# Substitutions in a nanobody against a bacterial PadR family regulator

The target is a bacterial transcriptional regulator of the PadR family.

Target sequence: MSPRRMEDVPEPGPLRSGEFLVLASLQRAPLHGYGISQAVRDRTSGRVRLRPGNLYRVLDRLLERGLIELADRKPARDRDDQRRTYYRLTPQGRRTLAMEAELLADVALEVISLSPAKA

Starting nanobody, numbered sequentially along the chain: QVQLVESGGGLAKPGGSLRLSCVATGTISIIIGAGWYRQAPGKDRELVAEIILSVAKTYADSVKGRFTISRDDAKNAVYLQMSDLKSEDTAVYYCNIRLDKEEGDPFYEKNYWGQGTRVTVSS

Folding the sequences together gives this model.
């Protein structure tokens, strides 16, 4: 008899909050880690700051899920020590982001409609 | 300070196998990516295989299906398993590791290179 305990089930929902924010940051163009961190910070007015360790864990999960991929990079023809890793959305990543955004928007509108006016 | 120690090169026959190893020592922070490049005499250095984070692997077309890159974070090591070797695989192979140094500017990626290990494939 197999257990049905919640602790053995994968995380709820298709995207974690950090994953949603990272995917959203990649909508307009490929970005490297610094660019992603900046976009998330700017979009959330500083409330969310993805430090390198946390950001790389999120990127790794998104790569594993096929929601992002490595962006085209310049050839390494000039031994550039300043080369950076760029990431971009896959088609699946764009679809997943859009579906999650619609769900969150619906919930947010309901919350707003039920909130009393505050003076 | 980071140092890369490469090993596993040498002489092989066509169809044979070799495993290259690259171990990073020193102050190791986050390894963003690692890869192997090669340079044959008279040619430009070219990418052979690269792994970004833990899952994103890229291979040169000439080695797909024959070479496999992997990493072992517990040992700060990167490996290249080379199978079905061909004479055109003869080159000096260089390990590359990219680190994010968390101190100083955030997300600063620094590349480190090994000294190279020679692979010779001949009958």
């Amino acid at each position: 008899m197999s257990p049905r305990r919640m602790e053995d089930v994968p995380e709820p929902g298709p995207l974690r909050s950090g994953e949603f924010l990272v995917l959203a940051s990649l909508q307009r163009a490929p970005l490297h880690g610094y660019g992603i961190s900046q976009a998330v910070r700017d979009r959330t007015s500083g409330r969310v700051r993805l430090r390198p360790g946390n950001l790389y864990r999120v990127l790794d999960r998104l790569l594993e899920r096929g929601l992002i991929e490595l962006a085209d990079r310049k050839p390494a023809r000039d031994r550039d020590d300043q080369r950076r890793t760029y990431y971009r959305l896959t088609p699946q990543g764009r679809r997943t982001l859009a579906m999650e955004a619609e769900l969150l928007a619906d919930v947010a509108l309901e919350v707003i409609s039920l909130s009393p006016a505050k003076a | 300070q980071v140092q890369l120690v490469e090993s596993g090169g040498g002489l092989a026959k066509p169809g044979g196998s070799l495993r290259l190893s690259c171990v990073a020592t020193g102050t190791i922070s986050i390894i963003i990516g690692a890869g192997w490049y090669r340079q044959a005499p008279g040619k430009d250095r070219e990418l052979v295989a690269e792994i970004i984070l833990s899952v994103a692997k890229t291979y040169a077309d000439s080695v797909k299906g024959r070479f496999t890159i992997s990493r072992d974070d517990a040992k700060n090591a990167v490996y290249l398993q080379m199978s079905d070797l061909k004479s055109e695989d003869t080159a000096v192979y260089y390990c590359n590791i990219r680190l994010d140094k968390e101190e100083g500017d955030p997300f600063y990626e620094k590349n480190y290179w090994g000294q190279g290990t020679r692979v010779t494939v001949s009958s």

All structures and outcomes described here come from computational prediction, and none has been tested by experiment.

Step 1. The L53K variant, built from the starting design, is predicted to be by far the weaker binder. Leu53, in the binder's CDR2 loop, rests against Tyr56, Leu59 and Asp60 on a target helix. With lysine there, the model finds no reliable way to dock the binder. Lysine might seem a natural partner for Asp60, but the site is largely hydrophobic, and burying a charge there probably costs more than a salt bridge could repay.

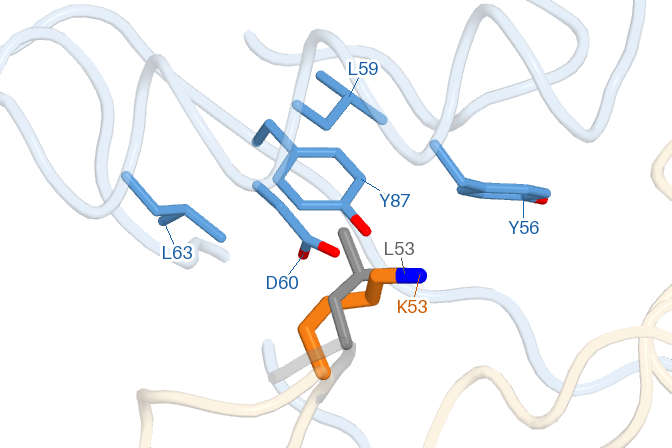
L53K beside target residues Tyr56, Leu59, Asp60, Leu63 and Tyr87, with the old side chain in gray, the new one in orange and the target's residues in blue. In every panel, a dashed line is a polar contact in that particular model; only those that persist from model to model count as bonds in the text.

Step 2. With L53I in place, the binder is expected to bind the target less well. Isoleucine keeps leucine's contacts with target Tyr56, Leu59 and Asp60 and also touches Leu63, while binder Val55 gains a contact with Asp60. These contacts do not explain the decline. Isoleucine branches closer to the backbone than leucine and may fit the site less comfortably, so Leu53 stays.

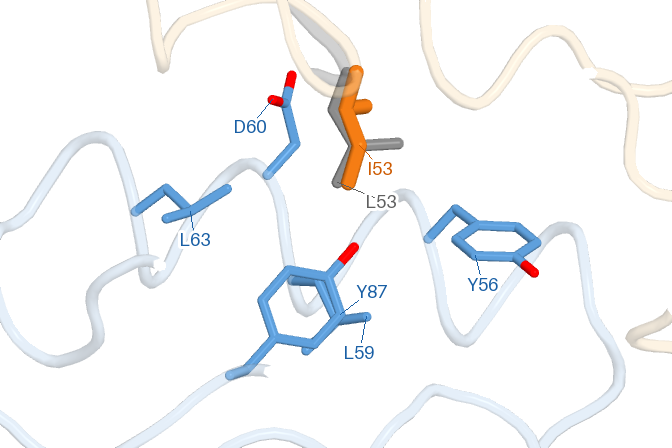
L53I with target residues Tyr56, Leu59, Asp60, Leu63 and Tyr87.

Step 3. Against the target, the A56S form is predicted to perform worse than the best design so far, still the starting design. Binder Ala56, also in CDR2, lies against target Leu63 and Leu70, and serine touches the same residues. The likely cost is its hydroxyl, which gains no hydrogen bond to the target and is poorly suited to a surface of leucines.

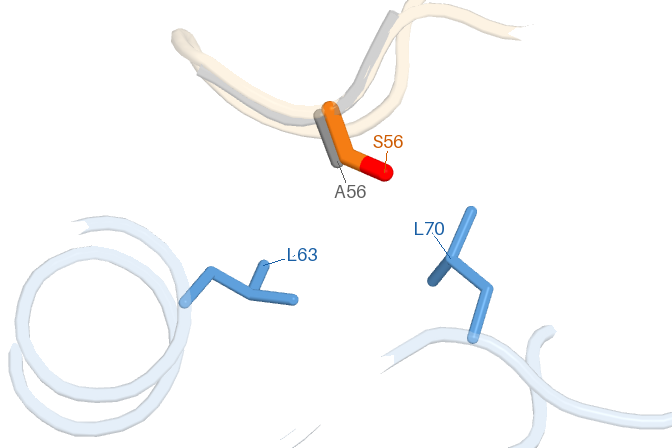
A56S with target residues Leu63 and Leu70.

Step 4. The substitution A56L gives a design that underperforms the best so far in the prediction. Leucine keeps alanine's contact with target Leu70 but loses Leu63. Elsewhere, binder Val55 meets target Asp60, and binder Asn111 forms a hydrogen bond to the backbone of target Asp80. Hydrophobicity alone is evidently not enough at position 56, where the larger side chain may be unable to sit as snugly as a methyl group. Alanine is retained.

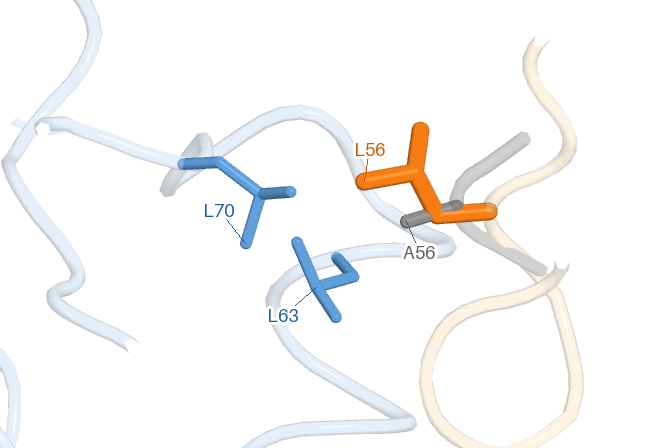
A56L with target residues Leu63 and Leu70.

Step 5. The D100Q variant is a stronger predicted binder than the best design so far. Asp100, in the binder's CDR3 loop, lies against target Tyr56 and forms a hydrogen bond to it. Glutamine gives up that bond but touches both Tyr56 and Pro52. Binder Asp105 also gains a contact with target Tyr34 and a salt bridge with Arg84. A longer, neutral side chain plausibly covers the proline and tyrosine rings better than a short, charged one. D100Q is carried forward.

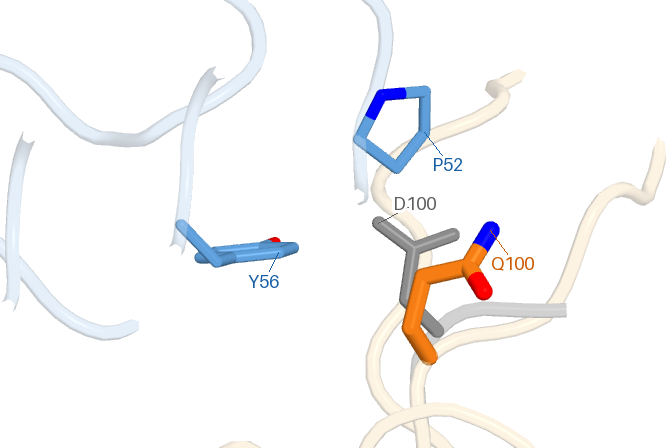
D100Q with target residues Pro52 and Tyr56.

Step 6. The I30T variant, built from the D100Q design, is the weaker of the two in predicted binding. Ile30, in the binder's CDR1 loop, covers target Pro52 and Tyr56, whereas threonine makes no lasting contact with the target. Binder Phe107 also loses touch with target Arg51, and a salt bridge regained between binder Glu50 and target Arg83 does not compensate. Threonine shares isoleucine's branching but is probably too short and polar for this patch.

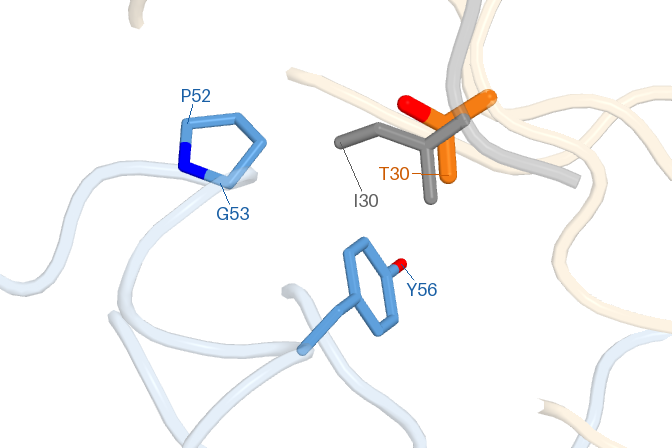
I30T with target residues Pro52, Gly53 and Tyr56.

Step 7. With L53M in place, the model suggests poorer binding. In the best design so far, binder Leu53 touches target Tyr56, Leu59, Asp60 and Leu63; methionine keeps all but Leu59. In CDR3, Asp105 trades its salt bridge with target Arg84 for one with Arg41 and forms a hydrogen bond to Tyr34, while Phe107 loses target Arg51. Methionine is hydrophobic, but its flexible, unbranched chain seems to fill the site less fully than leucine does.

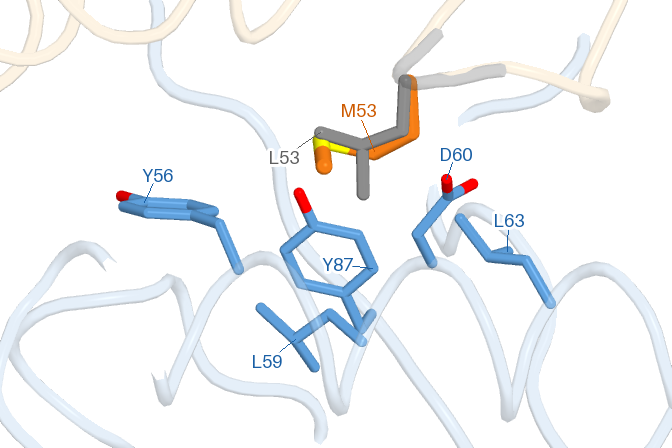
L53M with target residues Tyr56, Leu59, Asp60, Leu63 and Tyr87.

Step 8. The Y108F form is computed to perform on a par with the best design so far. Tyr108, in the binder's CDR3, lies against Gln82 in a long target loop, and phenylalanine does the same. The two differ only by a hydroxyl, which therefore appears to contribute little. As there is no gain, Tyr108 is kept.

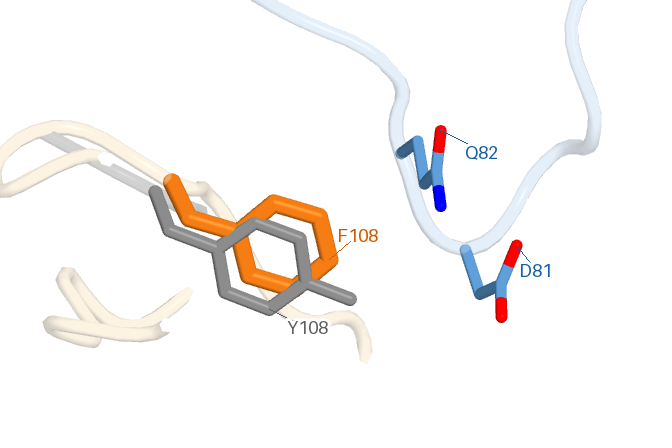
Y108F with target residues Asp81 and Gln82.

Step 9. The substitution F107L falls far short of the best design so far in predicted binding. Binder Phe107 nestles among target Gly33, Tyr34, Ser37, Arg51, Pro52, Leu55 and Tyr56. Leucine retains only Tyr34 and adds a backbone hydrogen bond to Arg84, while binder Asp105 loses its hold on both of those target residues. The broad, flat ring probably fills a pocket that leucine cannot span, anchoring the tip of CDR3 as it does so.

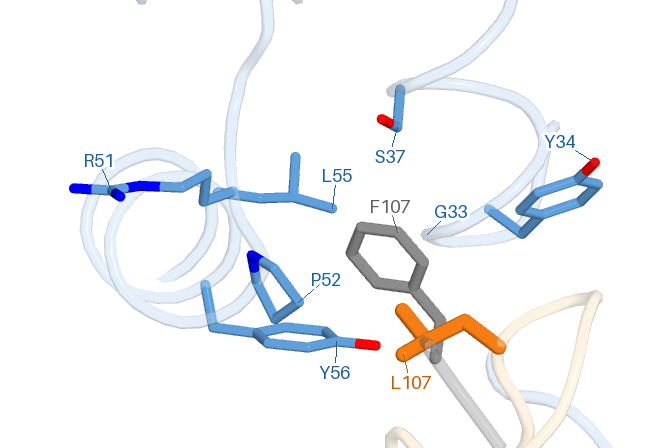
F107L with target residues Gly33, Tyr34, Ser37, Arg51, Pro52, Leu55 and Tyr56.

Step 10. The I32L variant is modelled as a weaker binder than the best design so far. Ile32, in the binder's CDR1, touches target Tyr56, as does leucine, but the surrounding contacts shift. Binder Ile30 loses Tyr56, and binder Phe107 loses target Arg51. Binder Asp105 switches its salt bridge from target Arg84 to Arg41 and gains a hydrogen bond to Tyr34. The shape of isoleucine may help position the other side chains gathered around Tyr56.

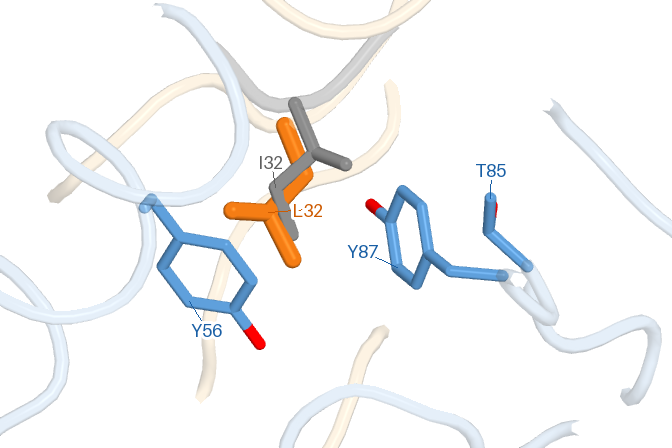
I32L with target residues Tyr56, Thr85 and Tyr87.

Step 11. The L53Y variant, built from the D100Q design, is predicted to be much the weaker binder. Where binder Leu53 fits against target Tyr56, Leu59, Asp60 and Leu63, tyrosine leaves the model without a dependable bound arrangement. Its rigid ring and polar tip are probably too much for this space. With the lysine, isoleucine and methionine results, this suggests a site that selects for size and shape as well as hydrophobicity.

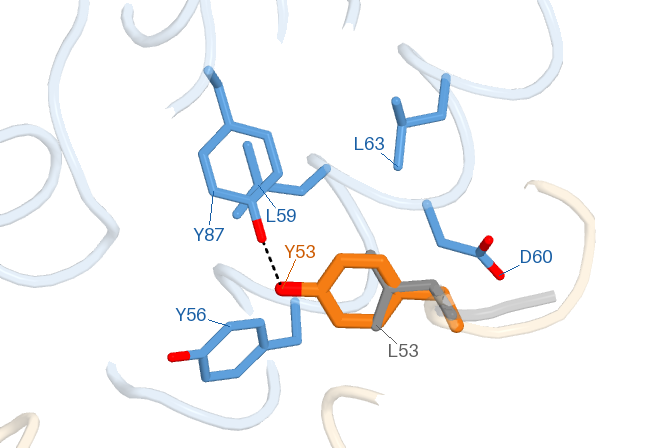
L53Y with target residues Tyr56, Leu59, Asp60, Leu63 and Tyr87.

Step 12. With Y108G in place, the binder is expected to bind less well. Glycine loses tyrosine's contact with target Gln82, and the residues on either side suffer too. Binder Phe107 loses target Tyr56, and binder Glu109 loses both its contact with target Arg84 and its hydrogen bond to the Thr85 backbone. Because phenylalanine is tolerated here, the ring seems to be what matters, perhaps by bracing a stretch of CDR3 that glycine leaves too flexible.

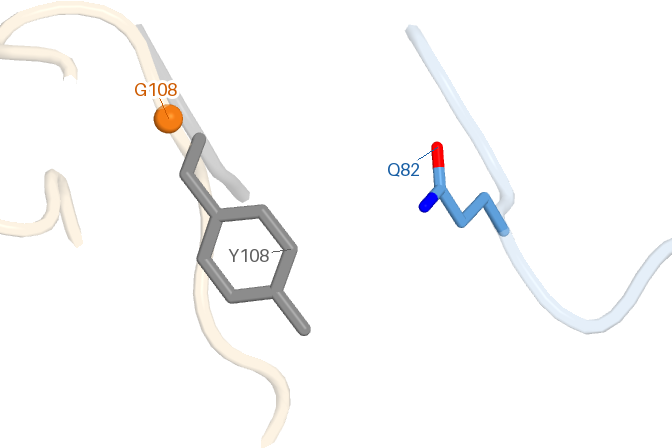
Y108G with target residue Gln82.

Step 13. The A56P form performs worse in the prediction than the best design so far. Proline does not sustain alanine's contacts with target Leu63 and Leu70, although binder Glu109 gains a contact with target Thr85. Proline restricts the backbone and removes its amide hydrogen, which may reshape this part of CDR2. Alanine thus remains preferable to the polar, larger and more rigid alternatives tried.

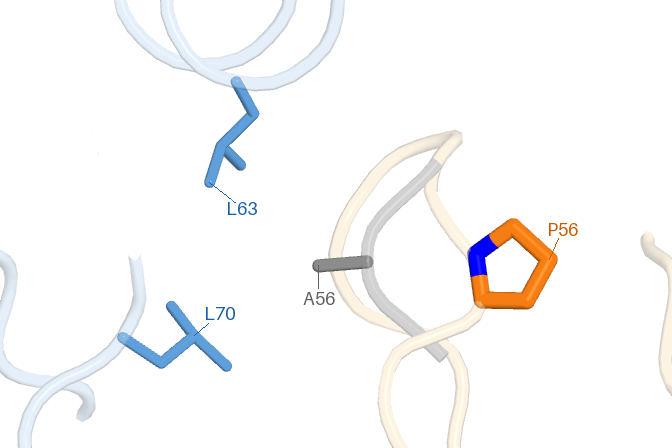
A56P with target residues Leu63 and Leu70.

Step 14. The substitution R98N yields a design predicted to outperform the best so far. Arg98, in the binder's CDR3, forms a hydrogen bond to target Thr85 but also brings its positive charge close to that of target Arg83. Asparagine gives up the bond and rests against Arg83 without repelling it. Binder framework residue Tyr37 now touches target Pro75 and Ala76 and forms a hydrogen bond to the Ala76 backbone. Removing the repulsion and some bulk plausibly lets the target loop settle onto the nanobody. R98N is carried forward alongside D100Q.

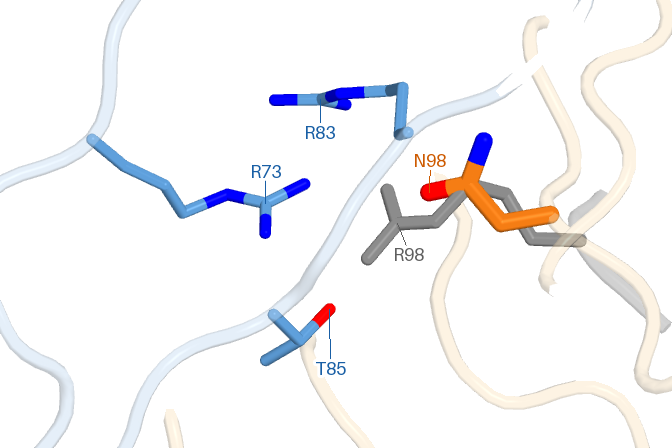
R98N with target residues Arg73, Arg83 and Thr85.

Step 15. The N111D variant is a weaker predicted binder than the best design so far, now R98N+D100Q. Asn111, in the binder's CDR3, touches target Gln82 and Arg83 and forms hydrogen bonds to the backbones of Asp80 and Asp81. Aspartate keeps the backbone pairing with Asp81 and gains a salt bridge with Arg83, but loses Asp80 and Gln82. Binder Tyr37 and Trp113 also lose target Pro75 and Asp78, respectively. Unlike asparagine, aspartate cannot donate a side-chain hydrogen bond, and its charge probably suits the nearby target aspartates poorly.

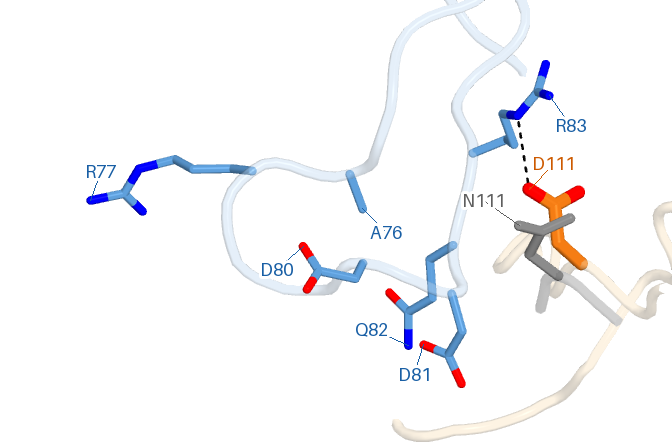
N111D with target residues Ala76, Arg77, Asp80, Asp81, Gln82 and Arg83.

Step 16. The E50Q variant, built from the R98N+D100Q design, is by far the weaker binder in the model. Glu50, in the binder's CDR2, forms salt bridges with target Arg73 and Arg83. Glutamine is nearly the same size but uncharged, and it keeps no stable contact with the target. Binder Tyr37 also loses its contacts with target Pro75 and Ala76, including the hydrogen bond. The negative charge appears to secure the arginines and, through them, the loop that runs between them.

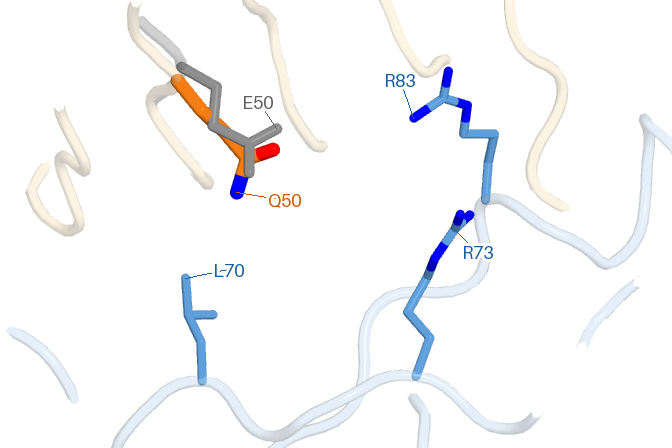
E50Q with target residues Leu70, Arg73 and Arg83.

Step 17. With I32L in place, this time in the R98N+D100Q design, predicted binding is poorer. Leucine, like isoleucine, touches target Tyr56, but binder Gln100 loses that residue. Binder Asn98 loses its contact with target Arg83, and binder Glu109 its backbone pairing with Arg83, while binder Trp113 gains target Arg79. The details differ from step 10, yet in both cases a neighbor comes away from Tyr56, which supports the idea that Ile32 helps position the residues around it.

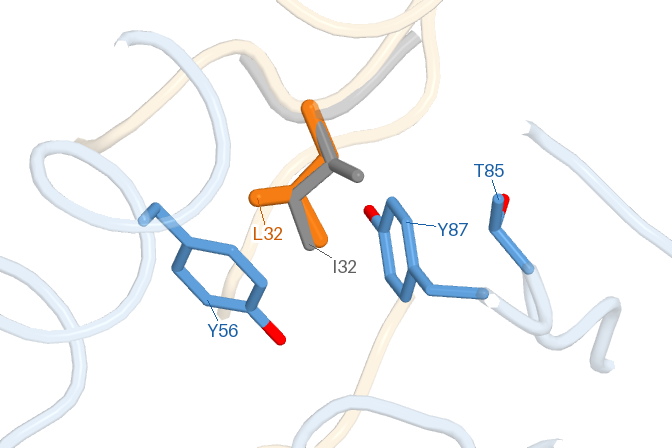
I32L with target residues Tyr56, Thr85 and Tyr87.

The best design overall is R98N+D100Q. It is predicted to bind better than the starting nanobody, and its interface is modelled with confidence.

Final sequence: QVQLVESGGGLAKPGGSLRLSCVATGTISIIIGAGWYRQAPGKDRELVAEIILSVAKTYADSVKGRFTISRDDAKNAVYLQMSDLKSEDTAVYYCNINLQKEEGDPFYEKNYWGQGTRVTVSS

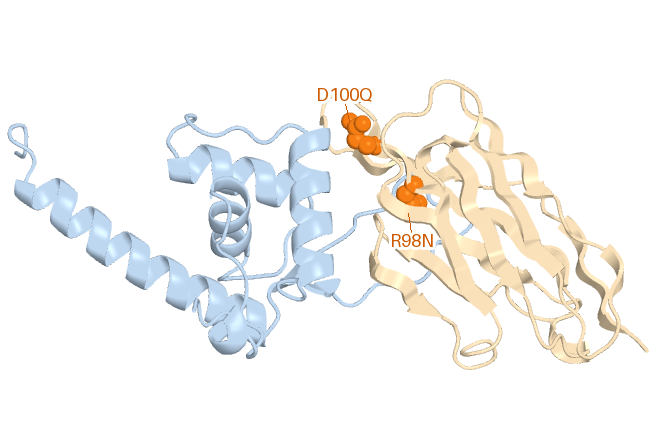
The whole final complex, with the target in pale blue, the binder in pale orange and the side chains changed by R98N+D100Q as orange spheres.

On the target's helical surface, the predictions favor closely fitted hydrophobic side chains. Binder positions 53 and 107 are especially sensitive, the first calling for leucine against target Tyr56, Leu59, Asp60 and Leu63, and the second for phenylalanine in the pocket between target Tyr34 and Pro52. Isoleucines at binder positions 30 and 32 and a neutral glutamine at 100 complete the cover around target Tyr56, while a small alanine at binder position 56 suits target Leu63 and Leu70.

Along the target loop from Arg73 to Thr85, the predictions favor carefully placed charge. The binder does best with glutamate at 50 to pair with target Arg73 and Arg83, neutral asparagines at 98 and 111, and an aromatic ring, tyrosine or phenylalanine, at 108. The changes to avoid are charge or extra bulk at 53, a smaller side chain at 30, 107 or 108, loss of the charge at 50, and a positive charge beside target Arg83. Neither a similar side chain nor a new salt bridge is safe in itself, so each substitution is best judged by what happens to the contacts around it as well as to its own.